# Mutating an antibody against a biotin/lipoyl attachment domain

The target is a biotin/lipoyl attachment domain-containing protein from an unclassified Desulfotomaculum.

Target sequence: MGKPVNAPMAGKILEIFVKVGDRVKKNDAIVMMETMKMNVRMFAPEDGIVKTVNVSPMENVKVNTTLITLG

Starting antibody Fv, numbered sequentially along each chain: VH: EVQLVESGGDLVKPGGSLKLSCAASGFPDDNNWMSWVRQTPDKRLEWVATITSYGSATYYPDTVKGRFTISRDNAKNTLYLQMSSLKSEDTAMYYCTRTLYDKKHRYITFGYWGQGTSVTVSS VL: NIMMTQSPSSLAVSAGEKVTMNCKSSQSLSFEFAPGHSVAWYQQKPGQSPKLLIYWTSKRASGVPDRFTGSGSGTDFTLTISSVQTEDLAVYYCHQDLMWSPRTFGGGTKLEIK

This is the structural model for those sequences.
């Protein structure tokens, strides 16, 4: 079971920079969101391997929506 | 070798229309965000439009919204800017730009620039 | 809108001197969930298009000499050239990418070599 990385705010997914199997490091950007006229990157909270990608481009998400899971 | 080559700049009268093109080649990534940035005669840089990798979203400042349309044809590696209702304040050098990809920060806006194409709007 | 104000508007120095130029945003570019600031610096030499020098406040773009250093946080950002070379004659622009509509540039700092 992977550790979820959740959206901290509501917004729209613009880009997903990772795919299942990718290795990421802490503070690598994983998703780009549009919220309140800002370009907001979501960052990996720790090193890991992407286990799942739980969102799609142009999807509207709410606070705590899981973006990806890390293992 | 990466290359962005703009074309289509011209002298037009106020109220006129013009379509700019930008040919992209040599980039290691297939899709990226692309933008138009213009430099006015006083040398100020002004963002004009941005389009996402597959064209699913476009963004404009209020100064051109409703008059300019950015589009792309990924099969041809070409970016376009359709301009209408042109005004004298649209006179500028228009640059095609593309994001630079950084593994940590991803898309760095305005990472690569073409040589520009000149648009003059004058009576 | 986030305004970017550059200072000085111009300066002239001798080759080998250290140069510092400033960029101030009208509101903080800090974002609670981001580990840094999306500030970039561009160099435009006479007759050329702008070229990316620095991004994410302090990261040098590929091929940029290490005499160019970016720094800053919040509202205050600097570009430093540790030992100016004659080929550094250019206008330098800062840019913020936190607010997308519109994205904004500073008015530029013109560097001349005497």
């Amino acid at each position: 079971m992977g550790k979820p990385v959740n959206a901290p705010m509501a917004g729209k997914i613009l880009e997903i920079f990772v795919k299942v199997g990718d290795r990421v490091k802490k503070n690598d950007a994983i998703v780009m969101m549009e919220t309140m006229k800002m370009n907001v990157r979501m960052f990996a909270p720790e090193d890991g391997i992407v286990k799942t990608v739980n969102v799609s481009p142009m999807e509207n998400v709410k606070v705590n929506t899981t973006l990806i899971t890390l293992g | 070798e990466v290359q962005l080559v703009e074309s289509g700049g011209d002298l037009v009268k106020p109220g006129g229309s013009l379509k700019l093109s930008c040919a992209a080649s040599g980039f290691p990534d297939d899709n990226n965000w692309m933008s138009w940035v213009r430099q006015t005669p006083d040398k100020r840089l002004e963002w004009v439009a941005t389009i996402t990798s597959y064209g699913s979203a476009t963004y404009y400042p209020d100064t051109v919204k409703g008059r300019f349309t950015i589009s792309r044809d990924n099969a041809k590696n070409t970016l376009y800017l359709q301009m209408s209702s042109l005004k004298s304040e649209d006179t500028a050098m228009y640059y095609c730009t593309r994001t630079l990809y950084d593994k940590k920060h991803r898309y760095i806006t305005f990472g690569y620039w073409g040589q520009g194409t000149s648009v003059t709007v004058s009576s | 809108n986030i305004m970017m104000t550059q200072s000085p508007s111009s300066l002239a120095v001798s080759a080998g001197e250290k140069v510092t130029m400033n960029c101030k945003s009208s509101q903080s570019l800090s974002f609670e969930f981001a580990p840094g600031h999306s500030v970039a610096w561009y160099q435009q030499k006479p007759g050329q298009s702008p070229k990316l020098l620095i991004y994410w406040t302090s990261k040098r773009a590929s091929g940029v000499p290490d005499r160019f250093t970016g720094s800053g946080s919040g509202t205050d950002f600097t570009l430093t050239i540790s030992s100016v070379q004659t080929e550094d004659l250019a206008v330098y622009y800062c840019h913020q990418d936190l607010m997308w509509s519109p994205r904004t540039f500073g008015g530029g700092t013109k560097l001349e070599i005497k």

All structures and binding changes here are computed predictions, not measurements.

## Step 1

Q: Heavy His105 in CDR-H3 hydrogen-bonds through its backbone to target Arg41, which light Ser38 grazes. What follows from mutating heavy histidine 105 to glutamine and light serine 38 to glutamine?

A: The variant ranks far worse, so the start remains the running best. It cannot be placed reliably on the target, leaving the cause unclear.

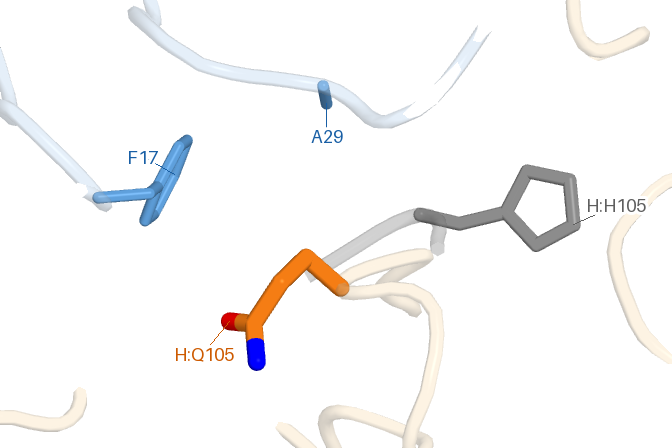
Heavy histidine 105 to glutamine, overlaid on the earlier pose, with the old side chain gray, the new orange, and target Phe17 and Ala29 blue. Each close-up shows one of several predicted models, with close polar atoms joined by dashes; the text counts only contacts that most of the models share.

## Step 2

Q: Heavy Ser53 in CDR-H2 hydrogen-bonds to target Glu15, and light Ala34 rests against target Phe43. What about heavy serine 53 to glutamate with light alanine 34 to arginine?

A: Predicted binding is greatly reduced, and no dependable pose emerges. Glutamate may repel Glu15, or arginine may crowd Phe43.

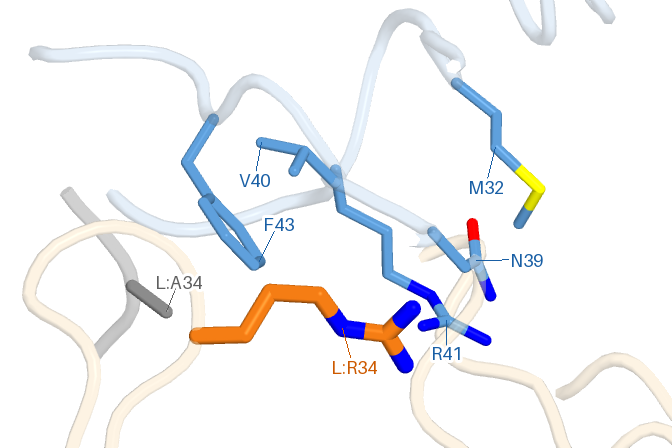
Light alanine 34 to arginine, overlaid on the earlier pose, with target Asn39, Arg41 and Phe43.

## Step 3

Q: Heavy Tyr107 lies against target Glu15 and Phe17, its backbone bonding to Arg41. Suppose we mutate heavy tyrosine 107 to proline and heavy serine 53 to glycine?

A: This ranks far worse, with an uncertain pose. Glycine has no hydroxyl for Glu15, and proline lacks both an aromatic ring and a backbone NH, so either could be responsible.

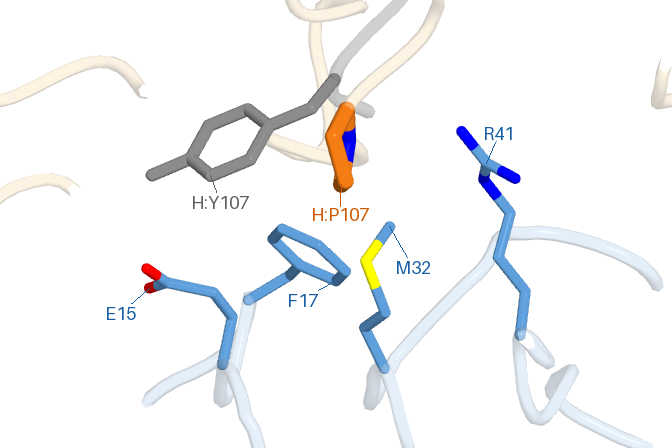
Heavy tyrosine 107 to proline, overlaid on the earlier pose, with target Glu15, Phe17 and Arg41.

## Step 4

Q: Near heavy Ser53 and its bond to target Glu15, heavy Ala57 touches target Met58. How do heavy serine 53 to asparagine and heavy alanine 57 to leucine fare?

A: Far worse in rank, and without a trustworthy pose. Serine's small hydroxyl may suit Glu15 especially well, though every replacement has come with a second mutation.

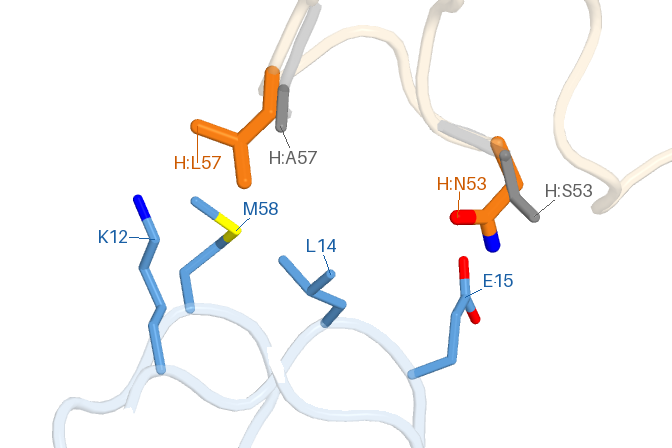
Heavy serine 53 to asparagine and alanine 57 to leucine, overlaid on the earlier pose, with target Leu14, Glu15 and Met58.

## Step 5

Q: Heavy Tyr107 covers target Glu15 and Phe17, while light Asp97 only brushes target Asn39. What happens with heavy tyrosine 107 to glutamine and light aspartate 97 to valine?

A: Predicted binding is sharply reduced, and the pose is unresolved. Glutamine probably covers Phe17 poorly, although valine might also disturb CDR-L3.

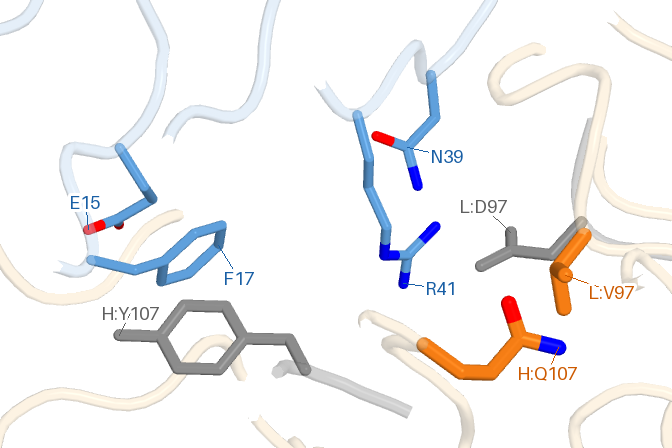
Heavy tyrosine 107 to glutamine and light aspartate 97 to valine, overlaid on the earlier pose, with target Glu15, Phe17, Asn39 and Arg41.

## Step 6

Q: Heavy Arg106 contacts target Phe17 and Ala29, hydrogen-bonding to the latter's backbone. Light Leu98 meets target Met38 and pairs backbones with Asn39. What of heavy arginine 106 to isoleucine plus light leucine 98 to tyrosine?

A: The pair ranks far worse and yields no reliable placement. Isoleucine cannot donate arginine's hydrogen bond, and tyrosine may be too bulky beside Met38.

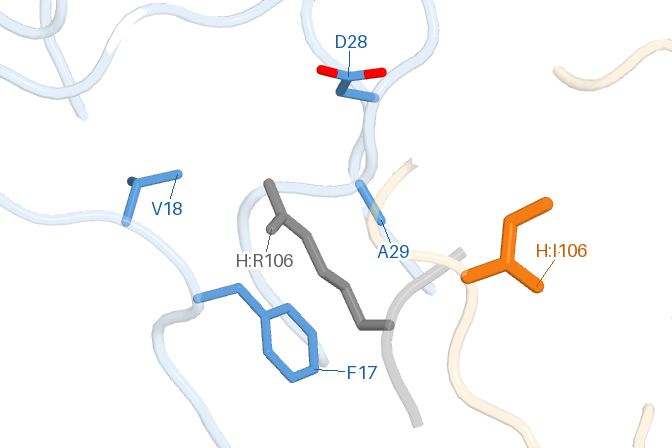
Heavy arginine 106 to isoleucine, overlaid on the earlier pose, with target Phe17, Asp28 and Ala29.

## Step 7

Q: Light Phe33 sits against target Pro8 and Met9, and heavy Tyr107 against Glu15 and Phe17. What comes of light phenylalanine 33 to leucine and heavy tyrosine 107 to phenylalanine?

A: Predicted binding is reduced. Light Leu33 keeps the same partners, but heavy Phe107 moves to target Met32 and Arg41. Heavy Lys104 and His105 lose their backbone bonds, suggesting that CDR-H3 seats differently.

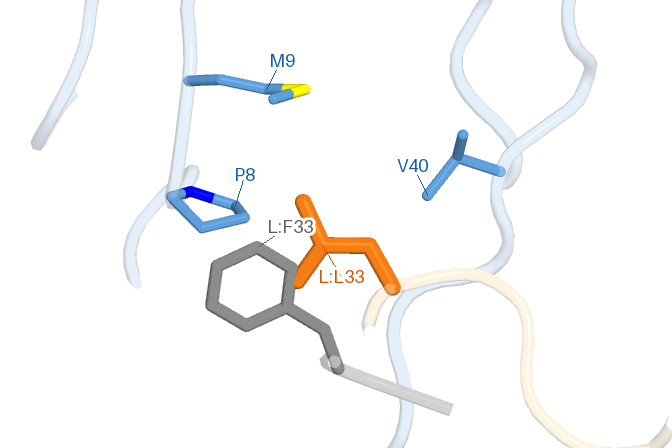
Light phenylalanine 33 to leucine, with target Pro8, Met9 and Val40.

## Step 8

Q: Heavy Lys103 has no lasting target contact, and light Ala34 touches target Phe43. Where do heavy lysine 103 to arginine and light alanine 34 to threonine take us?

A: The variant ranks better and becomes the running best, carrying both mutations forward. Heavy Arg103 forms a salt bridge with target Asp28 and hydrogen-bonds to the backbone of Arg23, plausibly because its broad guanidinium group can span them. Light Thr34 stays on Phe43, light Trp56 leaves it, and light Met99 gains target Met38. Neither mutation can take sole credit.

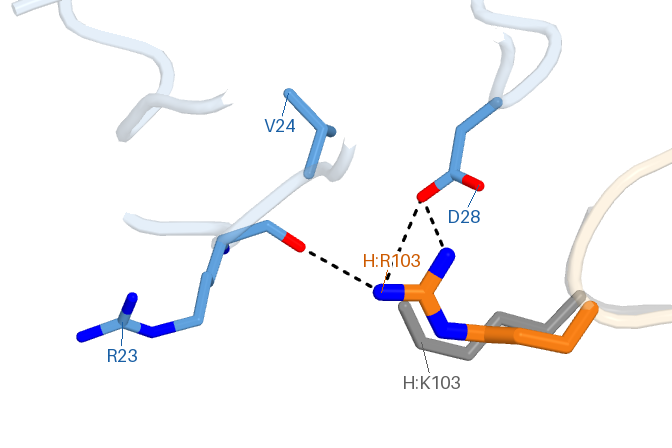
Heavy lysine 103 to arginine, with target Arg23, Val24 and Asp28.

## Step 9

Q: Heavy Lys104 touches target Asn27 and pairs backbones with Ala29, while light Trp56 lies against target Arg41. What if we mutate heavy lysine 104 to leucine and light tryptophan 56 to methionine?

A: Predicted binding is much reduced, and the pose shifts. Heavy Leu104 loses steady contact, light Met56 only skims Arg41, and heavy Arg103 and Arg106 lose their hydrogen bonds to the target backbone. Tryptophan's flat ring may have helped hold the pose.

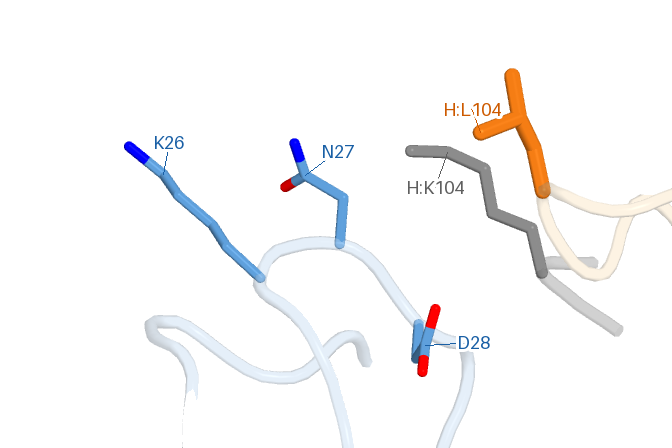
Heavy lysine 104 to leucine, with target Lys26, Asn27 and Asp28.

## Step 10

Q: Heavy His105 has its backbone bond to target Arg41, and light Pro35 meets target Phe43. How does the design respond to heavy histidine 105 to serine and light proline 35 to isoleucine?

A: It ranks far worse. Light Ile35 reaches target Asn27 and Phe43, but heavy Ser105 loses the Arg41 bond and heavy Arg106 lets go of Ala29. A ring at 105 may help position the loop.

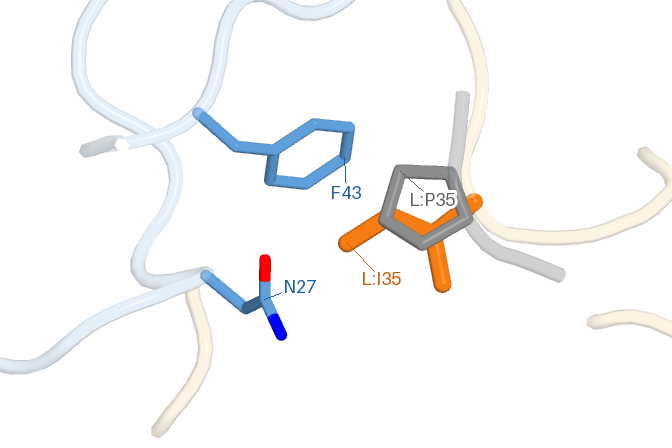
Light proline 35 to isoleucine, with target Asn27 and Phe43.

## Step 11

Q: Heavy Tyr107 engages target Glu15, Phe17 and Arg41, while light Ser101 grazes target Lys37. What do heavy tyrosine 107 to glycine and light serine 101 to alanine do?

A: Predicted binding is strongly reduced. Light Ala101 still grazes Lys37, but heavy Gly107 keeps only faint contact with Arg41, and heavy Arg103 loses target Arg23 and Asp28. Removing the ring probably loosens CDR-H3.

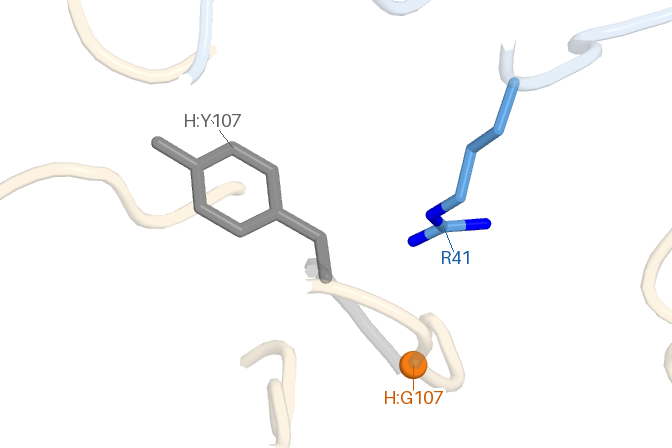
Heavy tyrosine 107 to glycine, with the old binder overlaid on the new pose, beside target Arg41.

## Step 12

Q: Again take heavy His105, bonded to target Arg41, and light Ser101, at the edge of target Lys37. What about heavy histidine 105 to tyrosine with light serine 101 to aspartate?

A: Predicted binding is improved, and both mutations join the running best. Heavy Tyr105 keeps the backbone bond and extends to target Phe43, while light Asp101 forms a salt bridge with Lys37. Aromatic packing and complementary charge may both contribute.

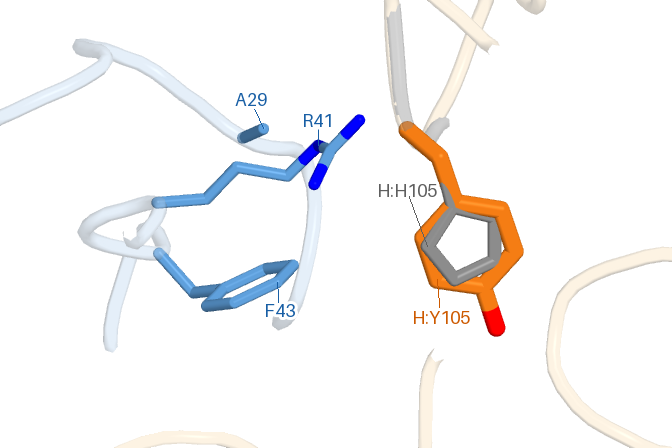
Heavy histidine 105 to tyrosine, with target Ala29, Arg41 and Phe43.

## Step 13

Q: Heavy Tyr59 touches and hydrogen-bonds to target Glu34, and heavy Tyr105 contacts target Arg41 and Phe43. What results from heavy tyrosine 59 to phenylalanine and heavy tyrosine 105 to histidine?

A: This ranks worse. Lacking a hydroxyl, heavy Phe59 trades Glu34 for target Leu14. Heavy His105 keeps Arg41 but loses Phe43, and light Arg103 loses its bond to target Asn39. Both tyrosines may matter.

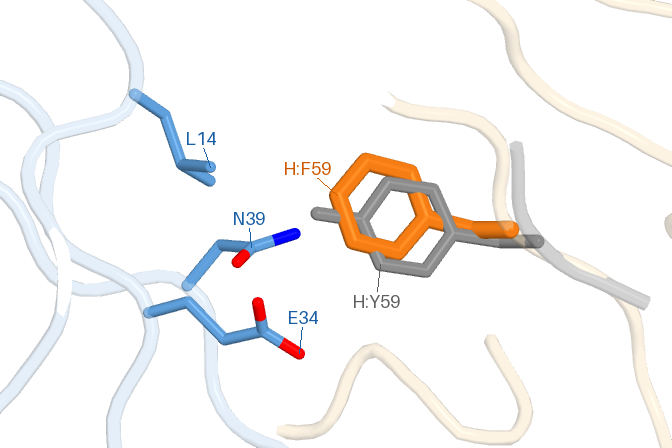
Heavy tyrosine 59 to phenylalanine, with target Leu14, Glu34 and Asn39.

## Step 14

Q: Heavy Tyr59 bonds to target Glu34, and heavy Lys104 meets target Asn27 and Ala29. How would heavy tyrosine 59 to leucine with heavy lysine 104 to tyrosine rank?

A: Far worse, with no convincing pose. Leucine, like phenylalanine, offers Glu34 no hydroxyl, and tyrosine at 104 may fit poorly.

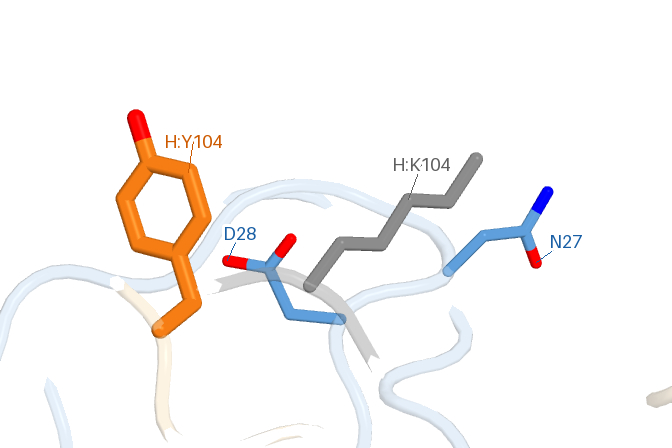
Heavy lysine 104 to tyrosine, overlaid on the earlier pose, with target Asn27 and Asp28.

## Step 15

Q: Heavy Arg103 holds target Arg23 and Asp28, and heavy Lys104 holds Asn27 and Ala29. What follows from heavy arginine 103 to lysine and heavy lysine 104 to valine?

A: Predicted binding is about unchanged, and the running best stays. Heavy Lys103 only brushes Asp28, while heavy Val104 loses Asn27 but keeps the backbone bond to Ala29. That bond may matter more than either side chain, unless valine offsets a loss in some way the contacts do not show.

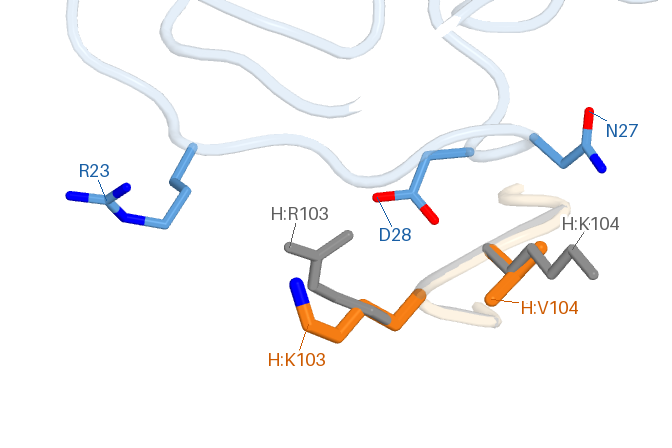
Heavy arginine 103 to lysine and lysine 104 to valine, with target Arg23, Asn27 and Asp28.

## Step 16

Q: In CDR-L1, light Phe31 nestles among target Met9, Met38 and Val40, and light Pro35 meets target Asn27 and Phe43. What about light phenylalanine 31 to isoleucine and light proline 35 to aspartate?

A: Predicted binding is heavily reduced, and the placement is uncertain. Isoleucine may underfill the hydrophobic patch, and aspartate would put a charge beside Phe43.

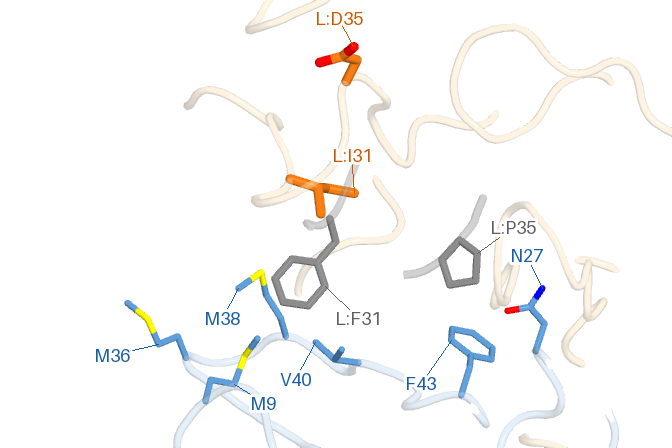
Light phenylalanine 31 to isoleucine and proline 35 to aspartate, with target Met9, Asn27, Met38, Val40 and Phe43.

## Step 17

Q: Heavy Arg106 and Tyr107 share target Phe17 and hydrogen-bond to Ala29 and Arg41 respectively. What happens with heavy arginine 106 to phenylalanine and heavy tyrosine 107 to tryptophan?

A: The variant ranks far worse. Heavy Phe106 moves to target Arg41 and Phe43, and heavy Trp107 lies against Phe17, Met32 and Arg41. Both hydrogen bonds vanish, as does heavy Lys104's pairing with Ala29. The new packing apparently cannot make up for them.

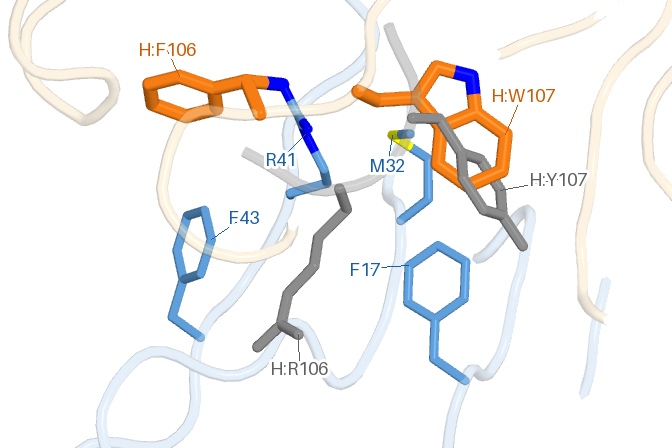
Heavy arginine 106 to phenylalanine and tyrosine 107 to tryptophan, with the old binder overlaid on the new pose, beside target Phe17, Met32, Arg41 and Phe43.

## What the predictions favor

The best design comes from step 12 and carries heavy Arg103 and Tyr105 with light Thr34 and Asp101. It ranks far better than the start, and its interface is predicted with confidence.

Final sequence: VH: EVQLVESGGDLVKPGGSLKLSCAASGFPDDNNWMSWVRQTPDKRLEWVATITSYGSATYYPDTVKGRFTISRDNAKNTLYLQMSSLKSEDTAMYYCTRTLYDRKYRYITFGYWGQGTSVTVSS VL: NIMMTQSPSSLAVSAGEKVTMNCKSSQSLSFEFTPGHSVAWYQQKPGQSPKLLIYWTSKRASGVPDRFTGSGSGTDFTLTISSVQTEDLAVYYCHQDLMWDPRTFGGGTKLEIK

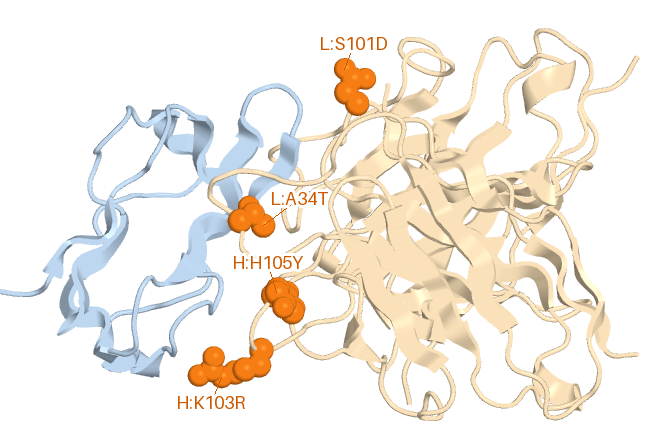
The final complex, with the target pale blue, the binder pale orange and the mutated side chains as orange spheres.

Because the mutations came in pairs, single-position preferences are inferences. In CDR-H3, the predictions favor backbone bonds to target Ala29 and Arg41, supported by heavy Tyr105 against Phe43 and heavy Arg106 and Tyr107 against Phe17. Heavy 103 and 104 have some latitude.

The target's Glu15 and Glu34 suit hydrogen-bond donors: heavy Trp33 (never varied), Ser53 and Tyr59. Its hydrophobic patch around Met9, Met38 and Val40 suits light Phe31, Phe33, Leu98 and Trp100. Its Arg41 suits the flat ring of light Trp56, and its Lys37 an acid at light 101.

The predictions argue against replacing heavy Ser53, Arg106 or Tyr107, removing the hydroxyl at heavy 59, putting charges at light 34 or 35 beside target Phe43, and gaining packing at the cost of CDR-H3's hydrogen bonds.